# Stepwise changes to a minibinder against a nucleotidyltransferase domain

The target is a polymerase beta nucleotidyltransferase domain-containing protein from Candidatus Uhrbacteria.

Target sequence: MIEYSKAKLARAARKHGLKFVILHGSYATERIHKGSDLDIAVLGKQELTSDGELQLYSEFAEIFGDNPRRELDLKTLHKVDSLFRYEVVREGLLLYGNPTEYEQFKAVGYRTYEDARPLRELERMLSEKYQRHLNAISSGYA

Starting binder, a 63-residue miniprotein: MSDEEKKELIEYAKRIIERYEKRVRQYRKWMKDGSGSYYAARIAEWEELLDRLKKLLKEFEES

Modelled complex:
Amino acid sequence: MIEYSKAKLARAARKHGLKFVILHGSYATERIHKGSDLDIAVLGKQELTSDGELQLYSEFAEIFGDNPRRELDLKTLHKVDSLFRYEVVREGLLLYGNPTEYEQFKAVGYRTYEDARPLRELERMLSEKYQRHLNAISSGYA
Amino acid sequence: MSDEEKKELIEYAKRIIERYEKRVRQYRKWMKDGSGSYYAARIAEWEELLDRLKKLLKEFEES
């Protein structure tokens, strides 16, 4: 488990209008290796400005630490695809935010990812069959 | 692949695309009430995927 000031985290989160701060990745799954990043994901009540993201990174670097042996990796969930959001909610540990609202957020994240599964599967299947078709033409198997 | 297999795949893909285009239209109607920041992100992601699928399918039909 990582050490940090909960009071400092809460103050930074309120300052930046954050709804959730989530630990994910190797530190959340306890699969830590030498050189593992400290992966923190956030969701704001509104998308953060670029300046807001920079300030938040600096504040989190003081709260959690950021150094060559363990670099801070900070991402906002507003700008990520549904697979990344799904992985964060599946493995993540809530560091800041309302737990009941977080359970609802996780359910939406899971549902969002699963609702698009037929489209993702179709894209994969078409891409594979089309690539095989192109390969057959170039090799003379057409 | 055989011509029959290609035709069946195209028909299947068209059905899936049409189903999800209908869902996108339904979600857009639901967003009217202003509650749907998560729906907005979904729609954008789905529209991008549908666009890629349509382009891929067109290339596949023409090959």
């Amino acid at each position: 488990m990582i050490e940090y000031s909960k009071a400092k985290l809460a103050r930074a989160a309120r300052k930046h209008g954050l709804k959730f701060v989530i630990l994910h990745g190797s530190y959340a799954t306890e699969r830590i290796h030498k050189g593992s990043d400290l992966d923190i994901a956030v969701l704001g009540k509104q998308e953060l400005t670029s300046d807001g993201e920079l300030q938040l990174y600096s504040e989190f670097a003081e709260i959690f630490g950021d150094n060559p042996r363990r670099e801070l990796d900070l991402k906002t969930l507003h700008k990520v695809d549904s697979l990344f959001r799904y992985e964060v909610v599946r493995e993540g540990l809530l560091l800041y935010g309302n737990p009941t609202e977080y359970e609802q957020f996780k359910a939406v994240g899971y549902r969002t990812y699963e609702d698009a599964r037929p489209l993702r599967e179709l894209e994969r299947m078409l891409s594979e069959k089309y690539q095989r078709h192109l390969n057959a033409i170039s090799s003379g198997y057409a | 692949m055989s011509d029959e297999e290609k035709k069946e795949l195209i028909e299947y893909a068209k059905r899936i695309i049409e189903r999800y285009e209908k869902r996108v239209r339904q979600y857009r109607k639901w967003m009217k009430d202003g509650s749907g920041s998560y729906y907005a992100a979904r729609i954008a992601e789905w529209e991008e995927l549908l666009d890629r699928l349509k382009k891929l399918l067109k290339e596949f039909e023409e090959s």

The starting binder lays two helices against a largely helical surface. Its hydrophobic side chains meet target Leu119, Leu122, Met125 and Leu126, with polar contacts to target Ser82, Thr112, Asp115 and Glu123 nearby. Both of its ends lie near target Lys129, Tyr130 and His133.

Every structure here is computed, and every effect on binding is a judgment drawn from the predicted interface, with nothing measured. Each step alters the current lead, the best design so far, and is compared with it.

## Step 1: Y12H and L56Y

Predicted binding after Y12H and L56Y is weaker. In the current lead, binder Tyr12 rests on target Leu122 and Met125, and binder Leu56 sits against target Leu126, Ser127 and Tyr130. The variant has no reliable bound model, so its contacts cannot be read. A more polar ring at 12 or a bulkier side chain at 56 could be responsible. Both changes are dropped.

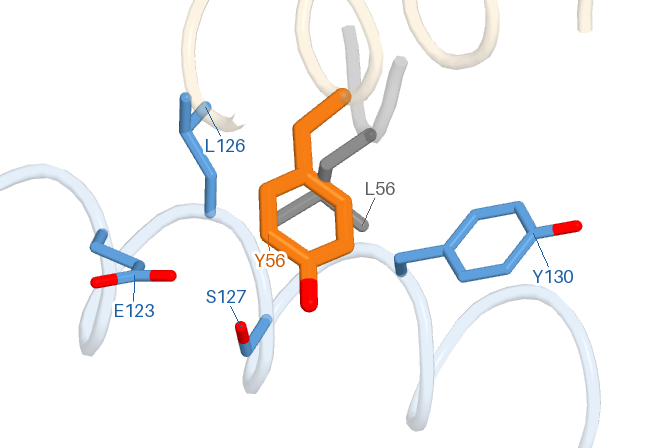
L56Y beside target Glu123, Leu126, Ser127 and Tyr130, with the old side chain gray, the new one orange and target residues blue. Only one of the repeated predictions is pictured each time, with dashes for its possible hydrogen bonds; only those that persist from model to model count as bonds in the text.

## Step 2: R23K

Taken alone, the R23K variant may well bind more tightly than the current lead, the prediction suggests. Arg23, in the binder's first helix, only grazes target Asp115, and Lys23 keeps the positive charge without settling on any target residue in this model. The contacts do not explain the gain. R23K is carried forward.

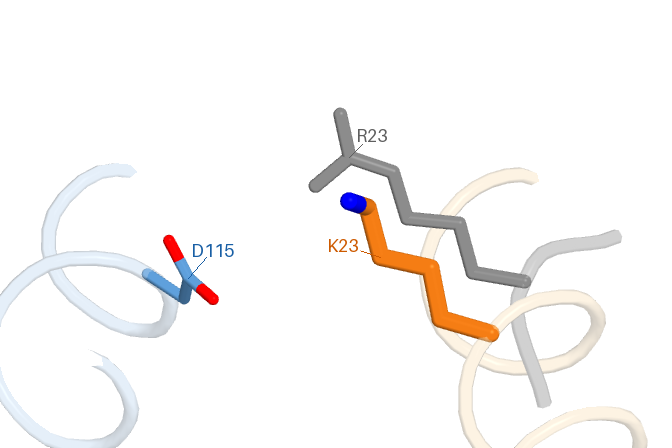
R23K near target Asp115.

## Step 3: M1R and L53Y

The M1R and L53Y double mutant is expected to bind far less avidly than the current lead. Binder Met1 lies on target Lys129, while binder Leu53 nestles among target Leu119, Leu122 and Glu123. No dependable complex emerges for the variant. Arginine could repel the lysine, and tyrosine could be too large for the leucine-rich patch, but the effects cannot be separated. Neither change is kept.

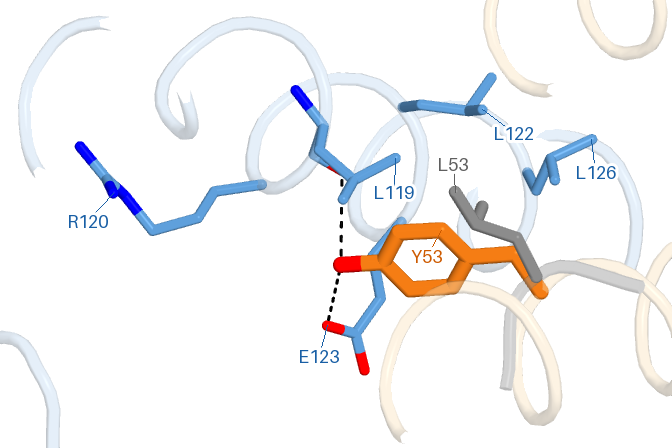
L53Y among target Leu119, Arg120, Leu122, Glu123 and Leu126.

## Step 4: L56F

With L56F, the binder is computed to bind far more weakly than the current lead. Binder Leu56 fits against target Leu126, Ser127 and Tyr130, whereas the Phe56 variant cannot be placed on the target with confidence. Phenylalanine is also hydrophobic, so shape is the likelier problem: a rigid ring may not fit where a branched chain does. That would agree with step 1, which includes tyrosine here. Leu56 stays.

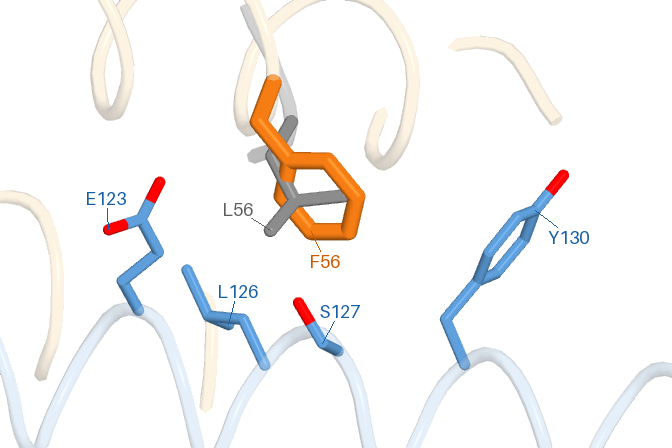
L56F beside target Glu123, Leu126, Ser127 and Tyr130.

## Step 5: L9F and A41L

If L9F and A41L are tested together, they are predicted to come out about level with the current lead. Binder Phe9 keeps the leucine's contacts with target Met125, Leu126 and Lys129 and adds Leu122. In the second helix, binder Leu41 leans on target Arg85, which alanine hardly reaches. Binder Leu57 and Phe60 pick up target Leu126, while binder Tyr12 loses target Met125. The extra packing brings no net benefit, and the pair is set aside.

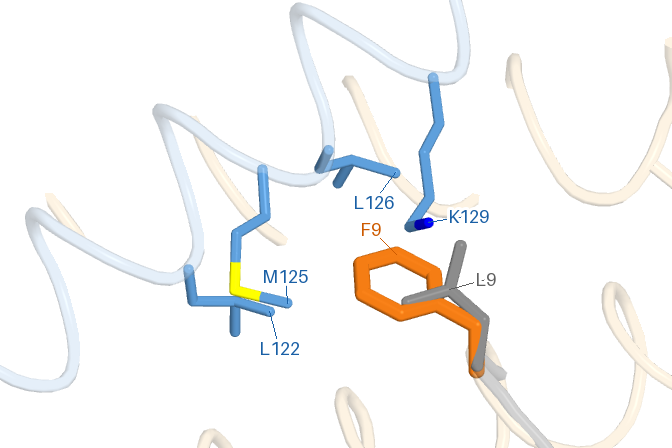
L9F beside target Leu122, Met125, Leu126 and Lys129.

## Step 6: R42S and W46S

According to the prediction, the R42S and W46S variant binds far better than the current lead. Binder Arg42 lies against target Thr112; Ser42 keeps that contact and hydrogen bonds to target Thr112 and Arg85. Binder Trp46 only brushes target Asp115, Ala116 and Leu119, and Ser46 has no lasting partner.

Binder Ile16 now reaches target Pro118 and Leu119, while binder Tyr20 gives up Pro118 and a backbone hydrogen bond to Asp115, resting against Asp115 instead. Removing bulk may let the helices seat better, though neither change can be credited alone. Both are carried forward.

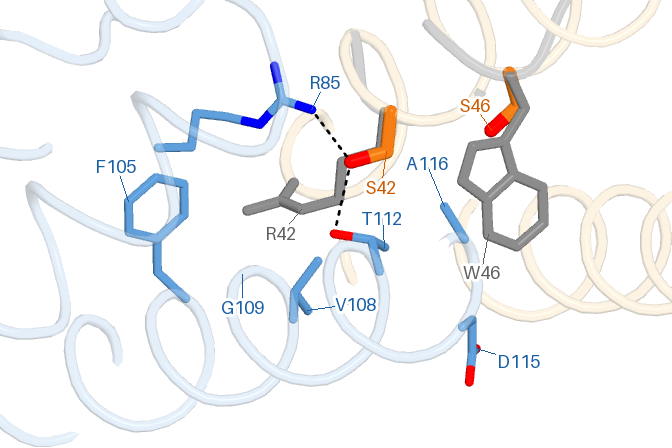
R42S and W46S near target Arg85, Val108, Thr112, Asp115 and Ala116.

## Step 7: Y12F

Modelled binding after Y12F is about the same. Binder Tyr12 touches target Leu122, and Phe12 touches both Leu122 and Met125. The ring appears sufficient for this hydrophobic surface, with the hydroxyl contributing little. The current lead keeps Tyr12.

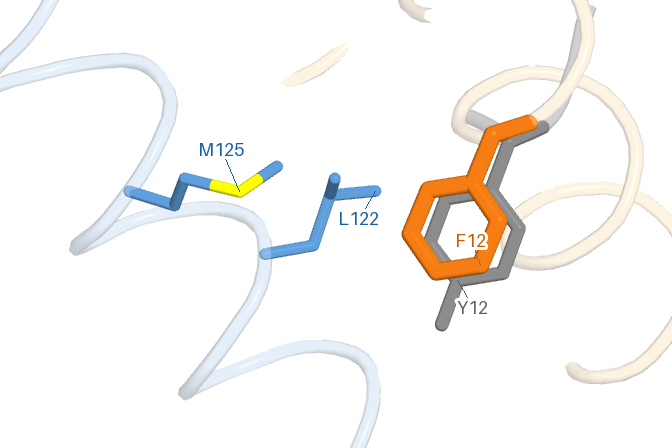
Y12F beside target Leu122 and Met125.

## Step 8: L50Y

On its own, L50Y is predicted to bind about as tightly as the current lead. Binder Leu50 rests on target Leu119, which Tyr50 only skims. Elsewhere, binder Ala41 and Leu57 gain target Arg85 and Leu126, respectively, while binder Ser42 loses its hydrogen bond to Thr112 and Leu56 leaves Ser127. These shifts may offset one another. Leu50 is retained.

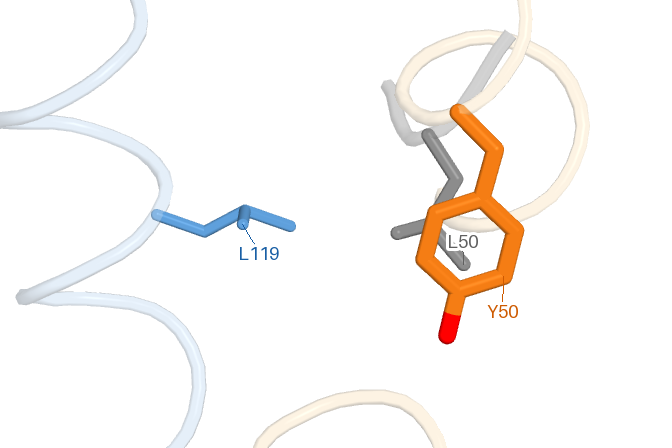
L50Y next to target Leu119.

## Step 9: E59L

The E59L mutant is expected to bind much as the current lead does. Binder Glu59 and its leucine replacement both lie against target Tyr130. This contact near the end of the second helix seems indifferent to charge, and the change is not adopted.

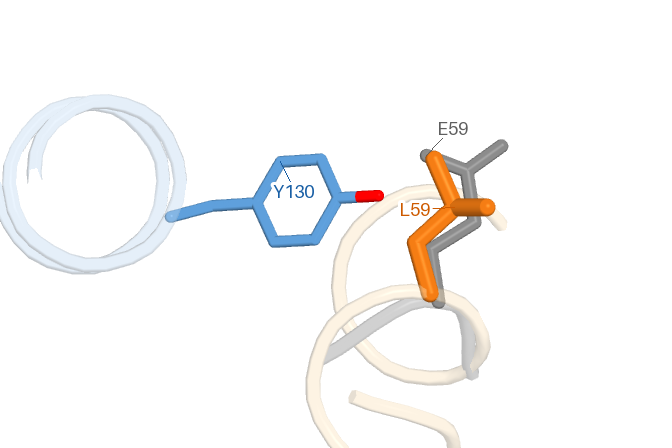
E59L next to target Tyr130.

## Step 10: A13V and Y27N

With A13V and Y27N, computed binding is far weaker than for the current lead. Binder Val13 adds target Leu126 to the alanine's contact with Leu122. Binder Asn27 preserves the tyrosine's hydrogen bond to target Asp115 but loses its packing against Thr112 and Asp115.

The interface also shifts: binder Ile16 leaves target Pro118 and Leu119, binder Tyr20 trades Ala116 for Pro118, and binder Glu45 and Leu49 engage target Arg120. Crowding at 13, loss of the ring at 27, or both could be the cause. The pair is dropped.

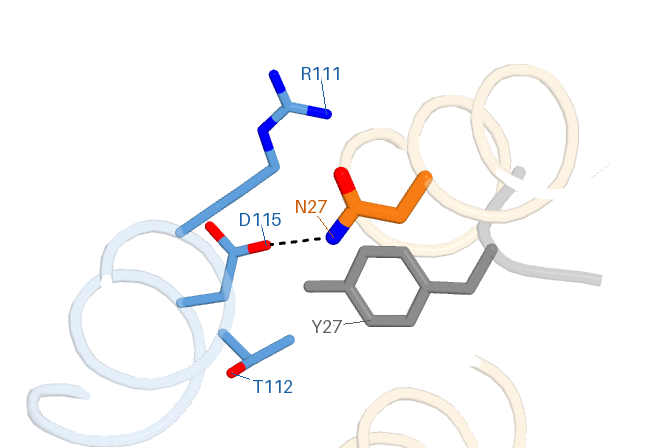
Y27N near target Arg111, Thr112 and Asp115.

## Step 11: S63W

In a test, S63W is predicted to finish roughly level with the current lead. Ser63, the binder's last residue, touches target His133, and tryptophan extends the contact to Lys129 and Tyr130. A chain end is often mobile, which may be why the added surface earns nothing. Ser63 stays.

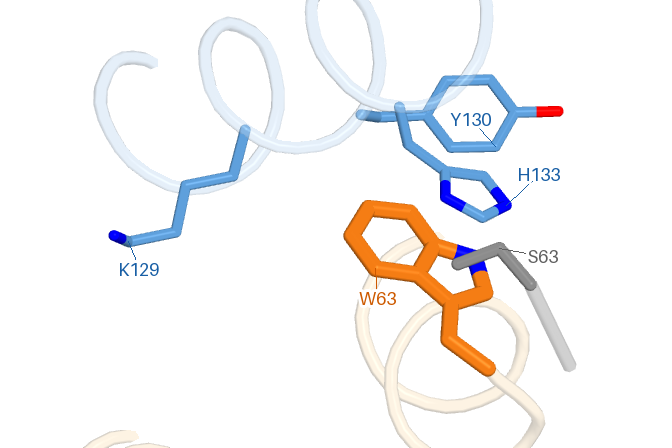
S63W beside target Lys129, Tyr130 and His133.

## Step 12: Y38E

The prediction has the Y38E variant binding worse than the current lead. Binder Tyr38 occupies a pocket formed by target Lys19, Phe20, Leu43, Gln104, Phe105 and Val108, and hydrogen bonds to Lys19. Glu38 forms a salt bridge with that lysine but abandons the packing. Binder Tyr39 also loses target Thr112, and Ser42 loses its hydrogen bond there. A charge pair apparently cannot replace a ring in this largely hydrophobic pocket, and Tyr38 is kept.

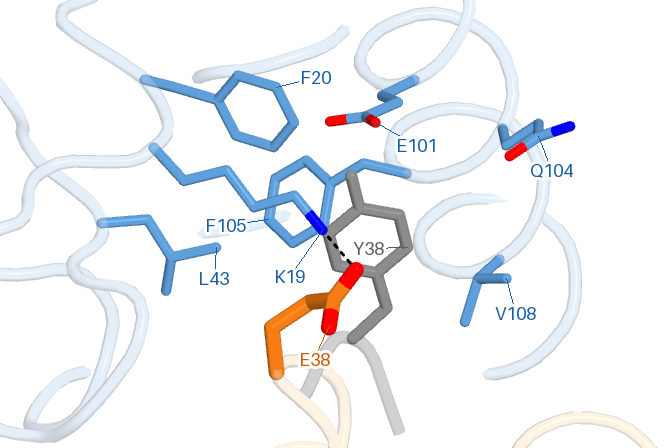
Y38E among target Lys19, Phe20, Leu43, Gln104, Phe105 and Val108.

## Step 13: S42A

Binding after S42A is computed to be essentially unchanged. Binder Ala42 still sits against target Thr112 but cannot make the serine's hydrogen bonds to Arg85 and Thr112. Those bonds therefore look dispensable, suggesting that the gain in step 6 owes more to lost bulk at 42, 46 or both. The current lead keeps Ser42.

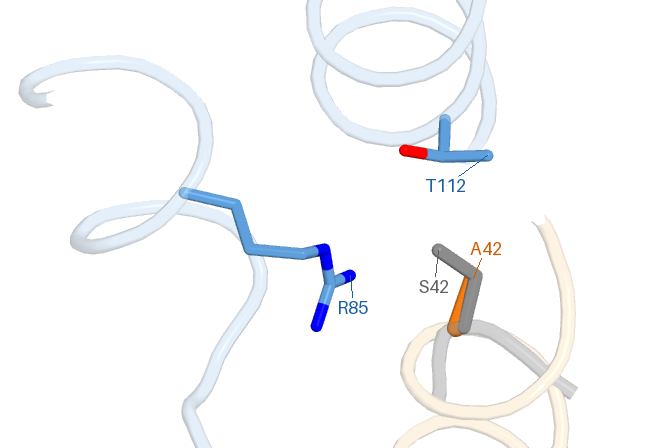
S42A near target Arg85 and Thr112.

## Step 14: Y38R

Taken alone, Y38R may well bind less tightly than the current lead, going by the model. Binder Arg38 still touches target Gln104, Phe105 and Val108 and hydrogen bonds to Gln104. However, it loses the tyrosine's contacts with Phe20 and Leu43 and brings a positive charge close to Lys19. Binder Ile16 also slips off target Leu119. Since both charges fare worse here, poor filling of the pocket is the likely common cause. The change is dropped.

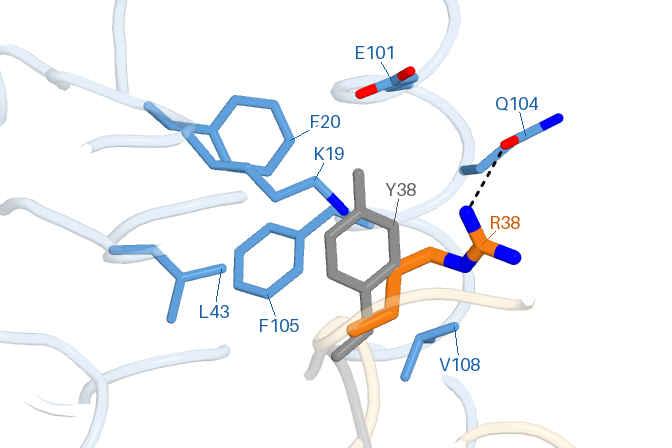
Y38R among target Lys19, Phe20, Leu43, Gln104, Phe105 and Val108.

## Step 15: A41L

The A41L mutant is predicted to bind more avidly than the current lead. Binder Ala41 scarcely reaches target Leu77, His78 and Arg85. Leu41 settles against target Leu43, His78 and Arg85, with a backbone hydrogen bond to Arg85, so it probably fills space that alanine leaves open. The same change gives no net gain in step 5, where it comes with L9F and positions 42 and 46 are still bulky; either difference could matter. A41L is carried forward.

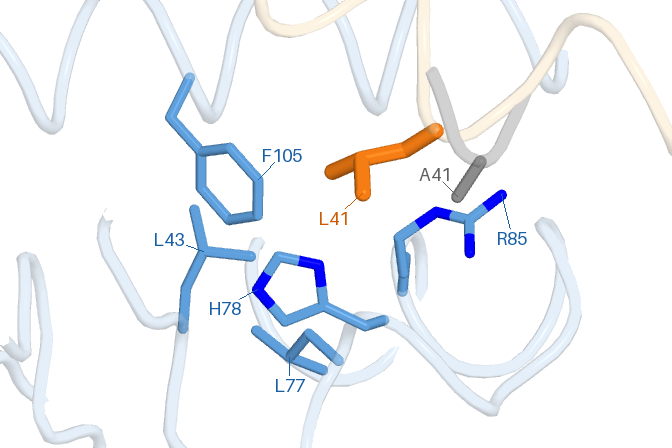
A41L among target Leu43, Leu77, His78, Arg85 and Phe105.

## Step 16: Y20T

With Y20T, the binder is modelled as binding more weakly than the current lead. Binder Tyr20 spans target Asp115, Ala116 and Leu119, while the short threonine reaches only Leu119. Binder Leu41 also loses target Leu43 and its backbone hydrogen bond to Arg85, although binder Leu49 gains target Glu123. The large ring may help hold the whole binder in position. Tyr20 stays.

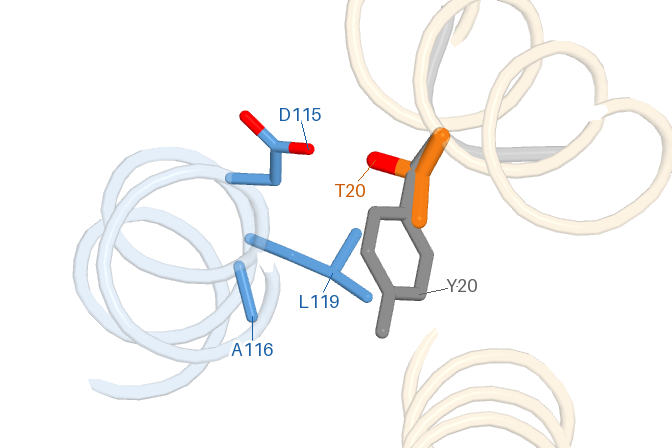
Y20T beside target Asp115, Ala116 and Leu119.

## Step 17: Y38F

If Y38F is tested, it is expected to come out about even with the current lead. Binder Phe38 keeps the tyrosine's packing against target Lys19, Phe20, Leu43, Gln104, Phe105 and Val108, losing only the hydrogen bond to Lys19. Together with steps 12 and 14, this points to the aromatic ring as the important feature. Tyr38 is retained.

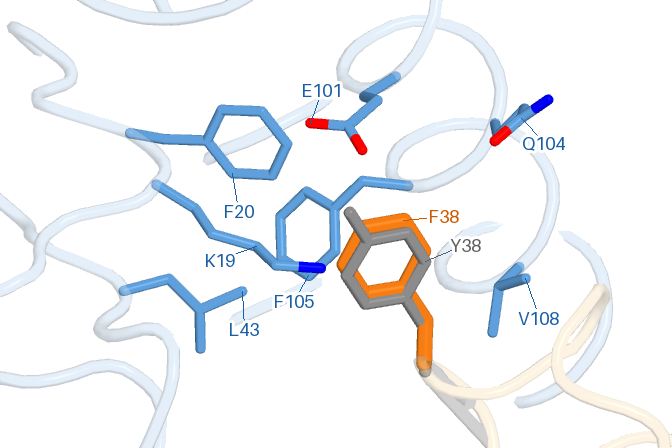
Y38F among target Lys19, Phe20, Leu43, Gln104, Phe105 and Val108.

## Step 18: E45V

According to the prediction, the E45V variant binds far worse than the current lead. Binder Glu45 lies against target Asp81 and Ser82, hydrogen bonds to the side chain and backbone of Ser82, and forms a salt bridge with Arg85. Val45 touches Ser82 and Thr112 but makes none of those polar bonds.

The binder also shifts. Its Ile16 leaves target Pro118 and Leu119, Tyr20 returns to its starting contacts with Pro118 and the Asp115 backbone, and Leu41 meets target Thr112. The carboxylate probably anchors the second helix, and Glu45 is kept.

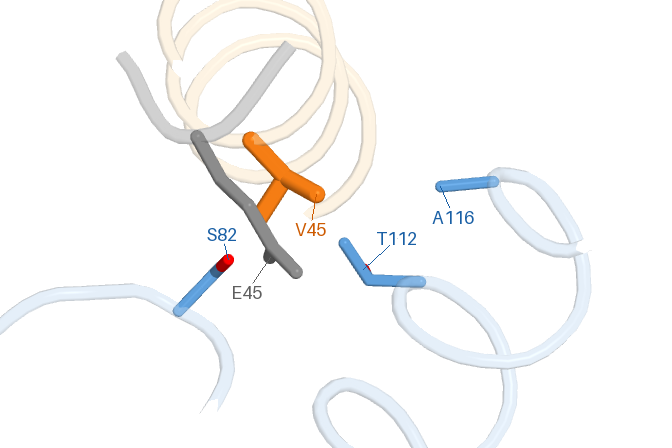
E45V near target Ser82, Thr112 and Ala116, with the old binder laid onto the new pose.

## The resulting design

The best design is the lead from step 15, carrying R23K, A41L, R42S and W46S. It is predicted to bind far better than the starting binder, with a confidently modelled interface in which binder Lys23 now forms a salt bridge with target Asp115.

Final sequence: MSDEEKKELIEYAKRIIERYEKKVRQYRKWMKDGSGSYYALSIAESEELLDRLKKLLKEFEES

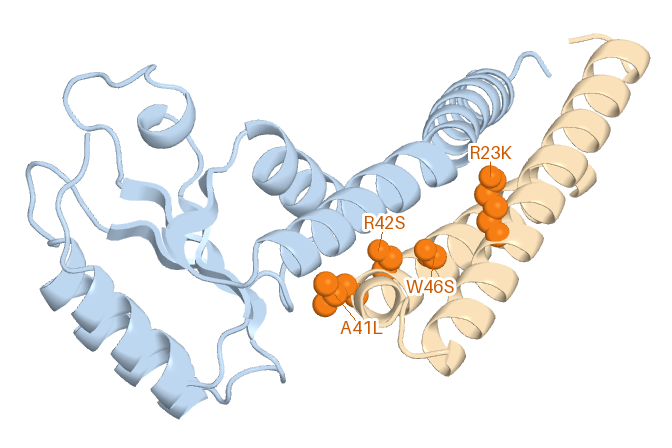
The whole final complex, with the target pale blue, the binder pale orange and side chains that differ from the start as orange spheres.

## What this target wants from a binder

The predictions favor an aromatic ring, tyrosine or phenylalanine, at binder position 38, filling the pocket around target Phe20, Leu43 and Phe105. Nearby, they favor leucine at 41 against target Leu43, His78 and Arg85, and glutamate at 45 to bond with target Ser82 and Arg85. Small side chains at 42 and 46 are favored as a pair, with serine or alanine serving at 42.

Along the target helix running from Asp115 to Tyr130, the predictions favor tyrosine over threonine at binder position 20, lysine over arginine at 23, and leucine at 56. Binder Ala13, Tyr27 and Leu53 are prudent to keep, although each is changed only alongside another residue. Position 12 accepts tyrosine or phenylalanine, and larger or more hydrophobic side chains at 50, 59 and 63 bring no predicted gain.

The changes to avoid, on this computed evidence, are a ring at 56, either charge at 38, a short side chain at 20 and a hydrophobic replacement such as valine for the acid at 45.